Designing a minibinder against a bacterial YCII-related protein

A phenylalanine projecting from a helix was the landmark of this site on the target, a bacterial YCII-related domain-containing protein. Every structure and outcome below was computed, and none was checked by experiment.

Target sequence: MKQYLLSVHDVEGAPTPSDEETQIMFRETGRIIDDMRAAGAWVFAGGLTSPDSATVVRVENGATSMSDGPFAETKEHIAGFWVIKCADLDAALAWAERCAAACGPVEVRPFDDLSQA

Starting minibinder, 93 residues: SEEEEIAAESARLRQEVFDEFMALMRELSEIEDLEEKDAFIDEIEEKLREAHDAVPPEHDTVLGTVALATFINRRMRGENRRELREERRRRGQ

Backbone model:
Amino acid sequence: MKQYLLSVHDVEGAPTPSDEETQIMFRETGRIIDDMRAAGAWVFAGGLTSPDSATVVRVENGATSMSDGPFAETKEHIAGFWVIKCADLDAALAWAERCAAACGPVEVRPFDDLSQA
Amino acid sequence: SEEEEIAAESARLRQEVFDEFMALMRELSEIEDLEEKDAFIDEIEEKLREAHDAVPPEHDTVLGTVALATFINRRMRGENRRELREERRRRGQ
Repeated sequence: MKQYLLSVHDVEGAPTPSDEETQIMFRETGRIIDDMRAAGAWVFAGGLTSPDSATVVRVENGATSMSDGPFAETKEHIAGFWVIKCADLDAALAWAERCAAACGPVEVRPFDDLSQA
Repeated sequence: SEEEEIAAESARLRQEVFDEFMALMRELSEIEDLEEKDAFIDEIEEKLREAHDAVPPEHDTVLGTVALATFINRRMRGENRRELREERRRRGQ
């Protein structure tokens, strides 16, 4: 089994989902979660705070600096994620398609996985 | 089975969090004053933080519902603050 990060992204200025859209998102993500657990694909998931709460820590020649804000200045930023385990990328993309239909665009990135036997 | 019972309880808790959030959103929709709306959005954010902190480890999928609610509340804050800035600009403030 291989692990994949499915990252959900938010875009500044995007419209708020309607109440009906929100109910659909809730129902569909609940189904996806239940199916992932039943298939043994669920590892972890979470939401992230806004980029305004981010801190970047750098160490240069033994000196630490800390700056507010996200690492990259962009209008698009990670808002949440799923970590899943499945047989291959095709399986991960099938899960990602369901997630994207429910939550918006999803980026799939394989873990660099030499430590998984 | 015990795993099925935990999953059913998790689903019940997710529904409870969602229903409470939707009730707050309906209350928010009755507020016309944009500054009052901004303050209520902040109250919702704090309630969501409390809900996040109260989630038992064995029901970690409930954090997904709290995250969804938080995402929507933050979209509402962005919209409301853009509208507030526009209103203030029109009034010359």

That phenylalanine, target F26, was surrounded by binder R14, Q15 and F18 from helix 1 and T65 and L68 from helix 3. Helix 3 also reached target I33 and W42 at one end, and target D10 and the loop around T16 at the other. Each variant was made from, and compared with, the best design so far, called the parent sequence. All mutations were in the binder.

1. R14→P + L68→F + I72→T changed helices 1 and 3. R14 had touched target F26 and formed a salt bridge with D34, L68 had rested against target M25 and F26, and I72 against target T22. The variant's predicted affinity sank far below that of the parent sequence. No reliable bound arrangement emerged. Proline may have disrupted helix 1, but the mutations' effects could not be separated.

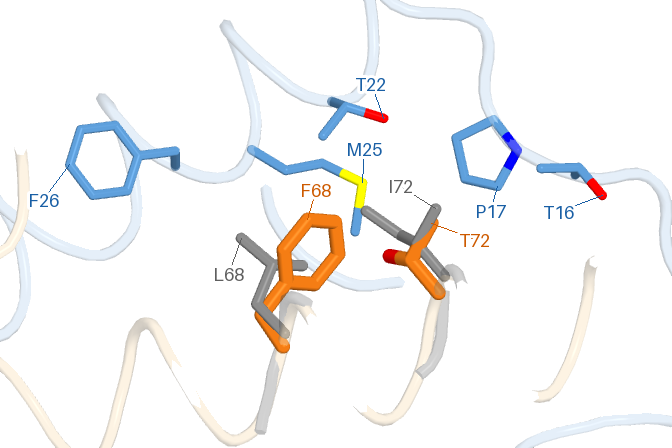
L68→F + I72→T laid onto the earlier pose near target T22, M25 and F26, with old side chains gray, new ones orange and target residues blue. The close-ups each come from a single predicted structure, whose polar contacts are dashed; a bond that most other predictions lack is treated as absent in the text.

2. L68→I reshaped the helix 3 side chain lying against target M25 and F26. Predicted binding went down, and leucine stayed. Isoleucine kept target F26 but traded M25 for T29, and despite new contacts elsewhere, binder F18 lost target T22. Branching next to the backbone probably fitted this spot less well.

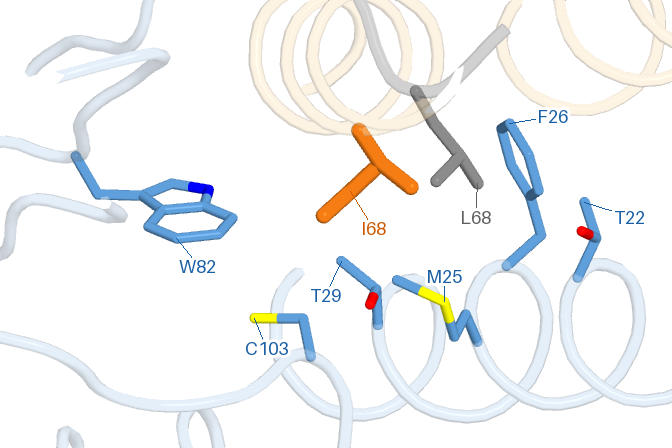
L68→I beside target M25, F26 and T29.

3. M25→R replaced a methionine in binder helix 1 that had no lasting contact with the target. The binder bearing it was predicted to stick better, and it became the parent sequence. Arginine formed a salt bridge with target D19 and hydrogen bonds to target T22 and the P17 backbone. Its length and positive charge apparently suited this acidic, polar patch at the start of the target helix.

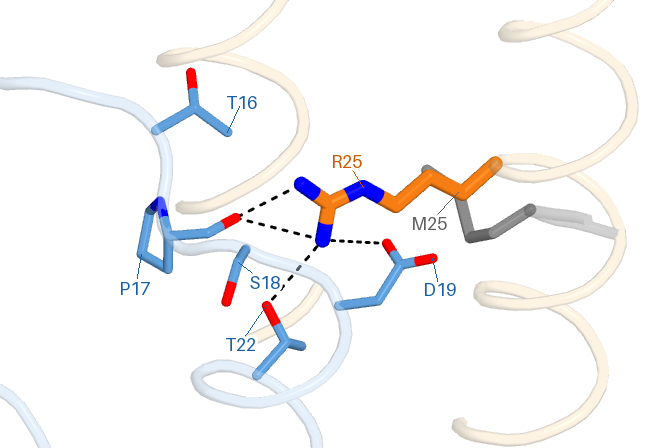
Binder M25→R beside target P17, D19 and T22.

4. M22→G + E45→F + F71→N changed a residue in each helix. M22 had leaned on target D19, E45 had grazed target T49 and S50, and F71 had covered target D10, P17 and M25. Computed affinity fell far below that of the parent sequence. G22 and F45 made no persistent contact, and N71 only brushed target D10. Lost packing and a helix-loosening glycine were both plausible causes.

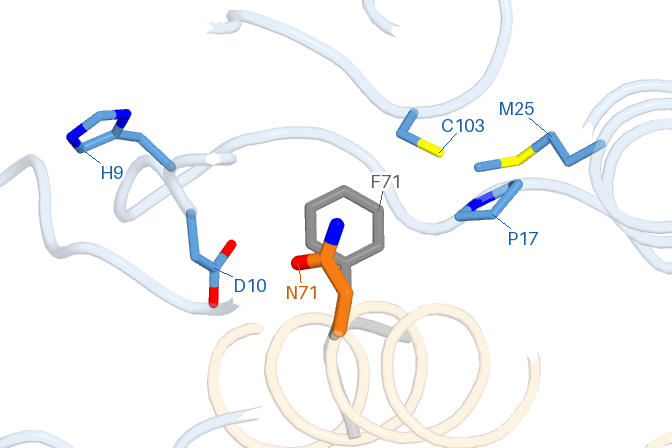
F71→N near target D10, P17 and M25.

5. D38→E lengthened an acidic helix 2 residue that lay clear of the target. Modelled binding stayed put, and the mutation was not kept. Glutamate made no contact either, so a swap that preserved the charge presumably had little to act on.

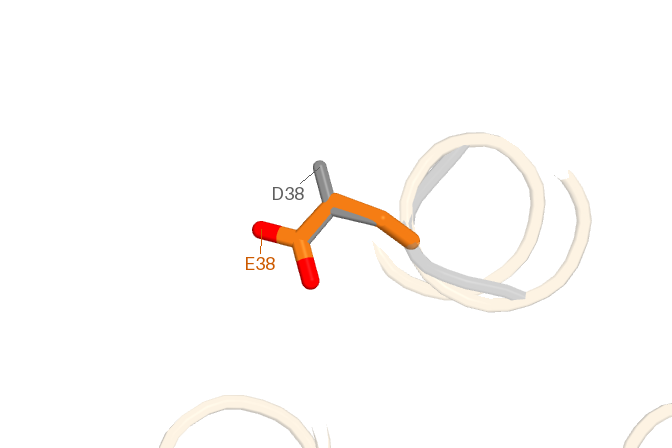
D38→E, with the old binder laid onto the new pose and no target residue close enough to draw.

6. I72→Q put an amide in helix 3, where isoleucine had nestled against target P17 and T22. This binder was expected to stick far worse than the parent sequence. Glutamine kept both neighbours and added a hydrogen bond to target T22, while binder R75 lost its backbone hydrogen bond to target T16. The new bond probably did not repay the cost of burying a polar group in place of a hydrophobic one.

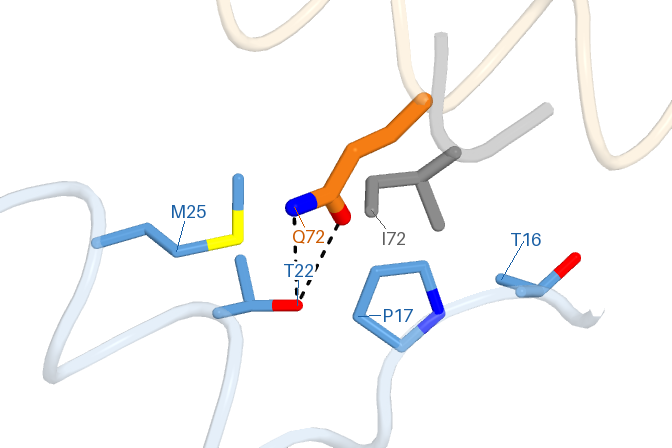
I72→Q among target P17, T22 and M25.

7. R75→V removed a helix 3 arginine that had paired with target D10, touched A14 and T16, and hydrogen-bonded to the target loop at P15 and T16. Predicted affinity stayed about level, and the parent sequence was retained. Valine touched only target T16, while binder I72 gained target M25 and binder M76 gained target T16. The added packing may have compensated, or the polar network was worth less than it looked.

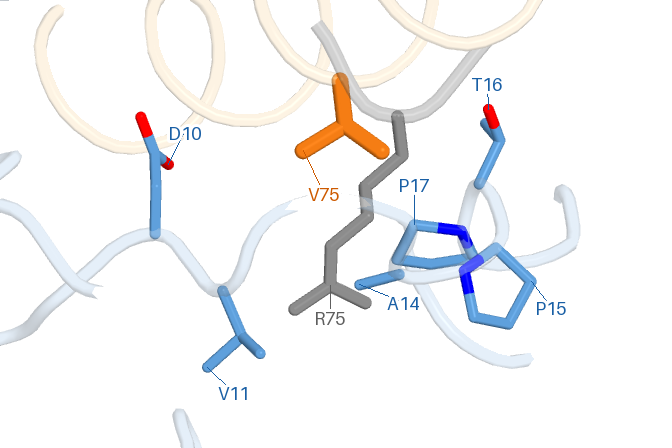
R75→V beside target D10, A14, P15 and T16.

8. D60→E + L68→F + F71→W enlarged three helix 3 residues. D60 had formed a salt bridge with target R37, L68 had met target M25 and F26, and F71 target D10, P17 and M25. Computed binding hardly moved, and nothing was carried forward. E60 hydrogen-bonded to target W42 instead, F68 added target T22, and W71 added a hydrogen bond to target D10. Larger rings seemed tolerable, suggesting that F68 alone did not explain variant 1.

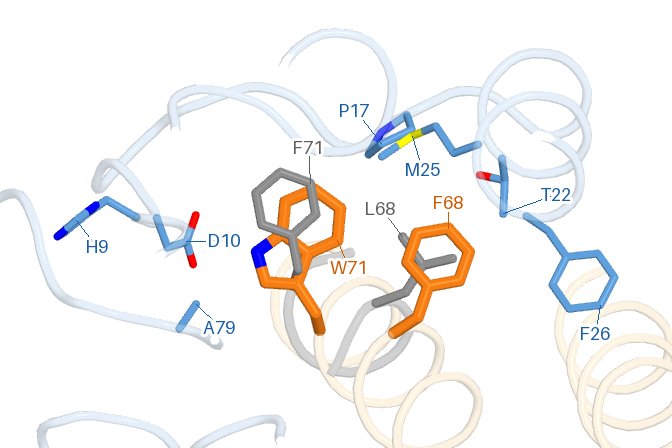
L68→F + F71→W near target D10, P17, T22, M25 and F26.

9. T61→V exchanged a hydroxyl for a methyl in helix 3, against target I33 and W42. The binder was predicted to stick about as well as the parent sequence, which stood. Valine kept those contacts and added target R37, while binder R14 traded its salt bridge with target D34 for a hydrogen bond to the F26 backbone. Shape probably mattered more at position 61 than the hydroxyl did.

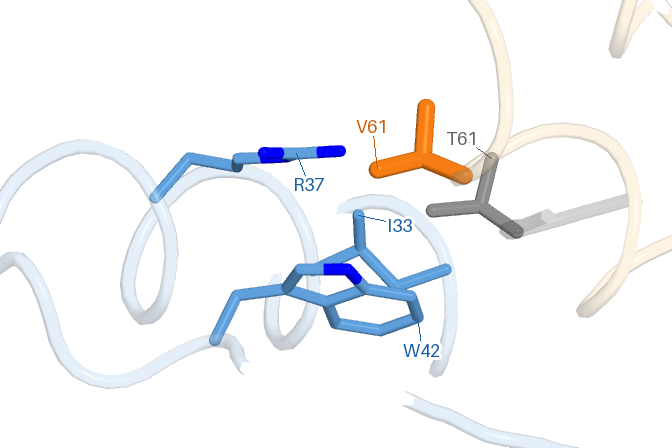
T61→V beside target I33, R37 and W42.

10. E45→I + R49→A + M76→I altered helices 2 and 3. E45 had skimmed target T49 and S50, R49 had lacked a stable partner, and M76 had grazed target T16. Expected affinity remained level, leaving the parent sequence in place. I45 and A49 held no contact and I76 still only grazed target T16, so these positions seemed peripheral.

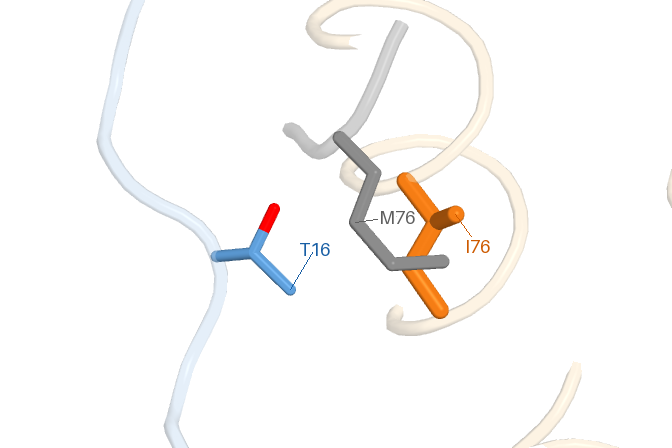
M76→I next to target T16.

11. V17→I + G64→V + E83→R changed one residue in helix 1 and two in helix 3, none in sustained contact with the target. Predicted binding went up greatly, and all three mutations entered the parent sequence. V64 settled among target T29, I33, W42 and W82, whereas I17 and R83 stayed out of contact. Filling this largely hydrophobic pocket was the likeliest explanation, although no variant tested V64 alone.

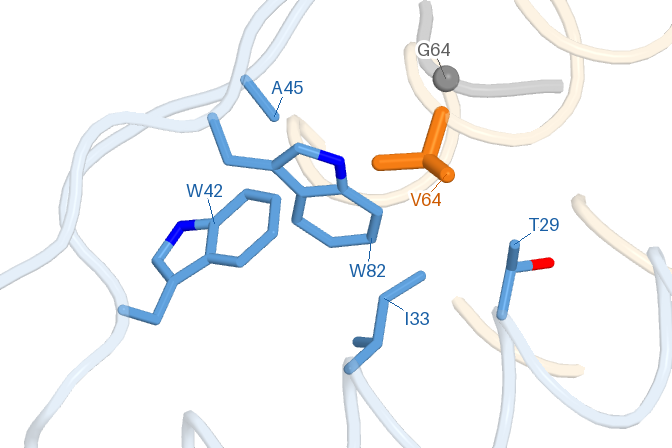
G64→V among target T29, I33, W42 and W82.

12. E79→L replaced a helix 3 glutamate that had hydrogen-bonded to target T16. The binder was modelled as sticking about as well as the parent sequence, and E79 stayed. Leucine made only glancing contact with target T16. The lost bond was probably worth little, as is common where water competes for the same groups.

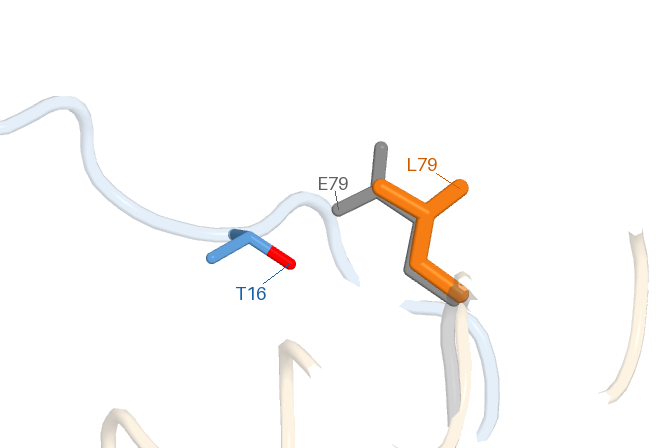
E79→L next to target T16.

13. F71→R put a positive charge where the helix 3 ring had lain against target D10 and M25. Computed affinity held level, and the parent sequence was unchanged. Arginine formed a salt bridge with target D10, touched A79 and hydrogen-bonded to the C103 backbone, while binder R75 lost its backbone bond to target T16. Polar contacts apparently stood in for aromatic packing.

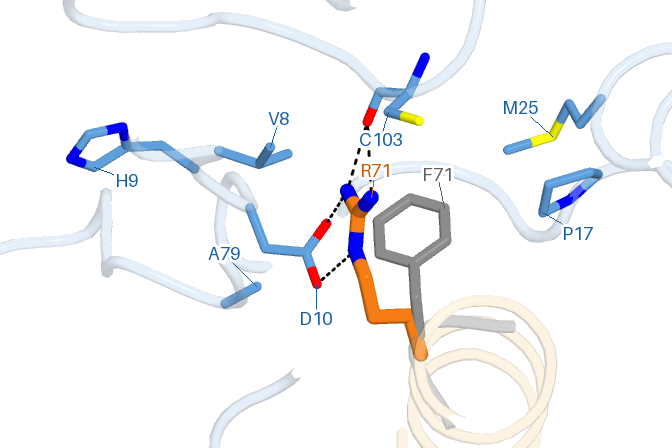
F71→R near target D10, M25, A79 and C103.

14. R14→I + F71→N + E79→L changed helices 1 and 3. R14 had touched target F26 and I33 and paired with D34, F71 had met target D10 and M25, and E79 had bonded to target T16. Predicted binding dropped steeply. I14 and L79 were out of contact, N71 scarcely reached target A79, and binder Q15 and L63 lost target F26 and F44, respectively. Because E79→L alone had been neutral, suspicion fell on positions 14 and 71.

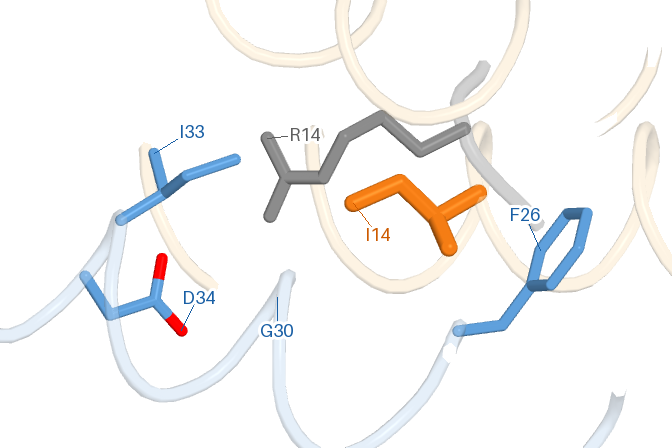
R14→I beside target F26, I33 and D34.

15. F18→W enlarged the helix 1 ring resting on target T22, Q23 and F26. This binder was expected to stick about as well as the parent sequence and was not adopted. Tryptophan kept target T22 and F26 and hydrogen-bonded to Q23, but binder R14 lost target F26 and binder V64 lost target T29. Gains and losses seemed to cancel.

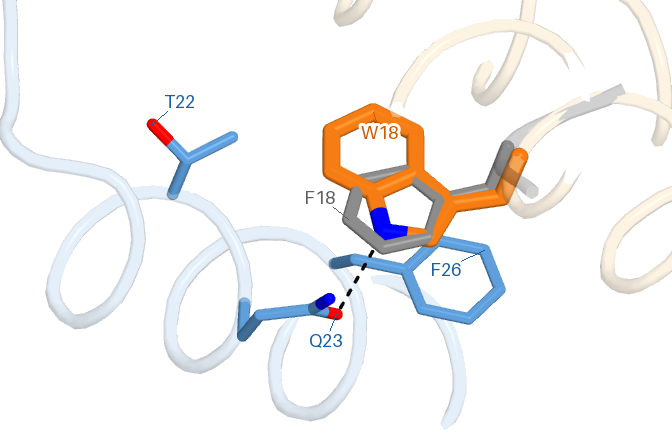
F18→W against target T22, Q23 and F26.

16. D60→Y + I72→E + M76→T ran along helix 3. By then D60 touched and hydrogen-bonded to target W42, I72 met target P17, T22 and M25, and M76 brushed target T16. Modelled affinity sank far below that of the parent sequence. Y60 lost the hydrogen bond, T76 remained marginal, E72 kept only target P17, and binder R25 lost its bonds to target P17 and T22. Echoing variant 6, a polar side chain at position 72 was the probable cause, though it was not isolated here.

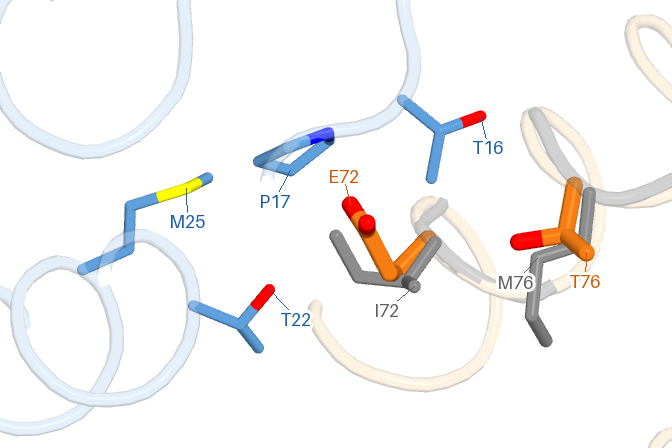
I72→E + M76→T near target T16, P17, T22 and M25.

17. A67→G + L68→V + R75→P also lay in helix 3. A67 had skimmed target G46 and G47, L68 had touched target M25 and F26, and R75 had held target D10 and the loop from A14 to P17. Computed binding went down sharply. G67 just grazed target G47, V68 lost target F26, and P75 kept only target T16. Since valine had been tolerated at position 75, helix disruption by proline and glycine, or poorer packing at 68, seemed likelier than the loss of arginine itself.

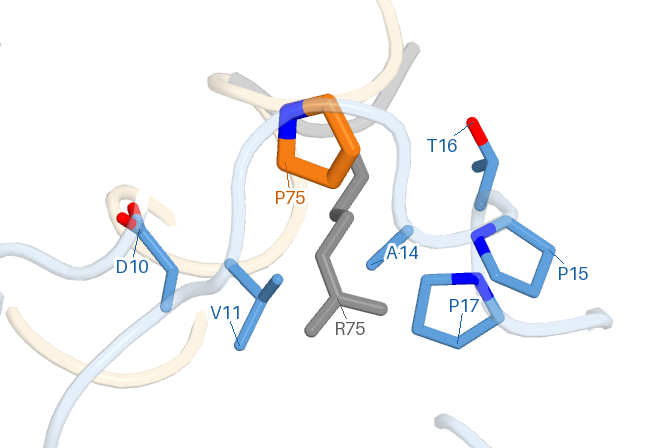
R75→P beside target D10, A14, P15, T16 and P17.

The best design was variant 11, which carried V17→I + M25→R + G64→V + E83→R. Its interface was modelled with confidence, and it was predicted to bind far better than the starting design.

Final sequence: SEEEEIAAESARLRQEIFDEFMALRRELSEIEDLEEKDAFIDEIEEKLREAHDAVPPEHDTVLVTVALATFINRRMRGENRRRLREERRRRGQ

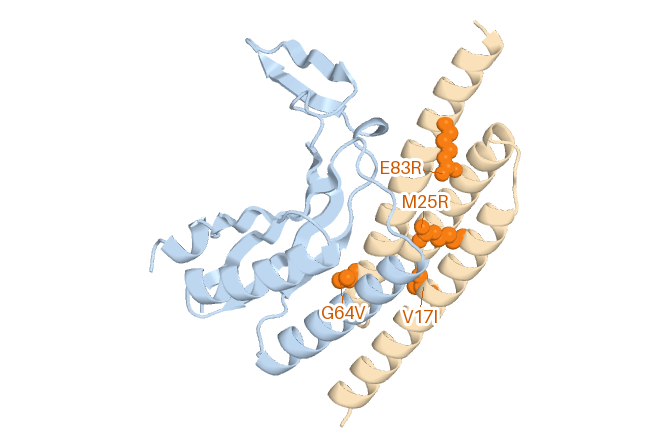
The whole final complex, with the target pale blue, the binder pale orange and side chains that differ from the start as orange spheres.

Overall, the predictions favored a hydrophobic stripe along binder helix 3: valine at 64 in the pocket by target W42 and W82, leucine or possibly phenylalanine at 68 against target M25 and F26, and isoleucine at 72 against target P17 and T22. Binder position 71 appeared to need reach, whether from an aromatic ring or from an arginine facing target D10. On helix 1, they favored arginine at 25 beside target D19, and the best design retained an aromatic at 18 and arginine at 14 around target F26.

Binder positions 38, 61, 75 and 79 each tolerated a lone substitution without predicted gain, and extra hydrogen bonds did not reliably help. The predictions disfavored polar side chains at 72 and branching next to the backbone at 68. On the weaker evidence of combined mutations, they also argued against asparagine at 71, losing arginine at 14, and introducing proline or glycine into the interface helices.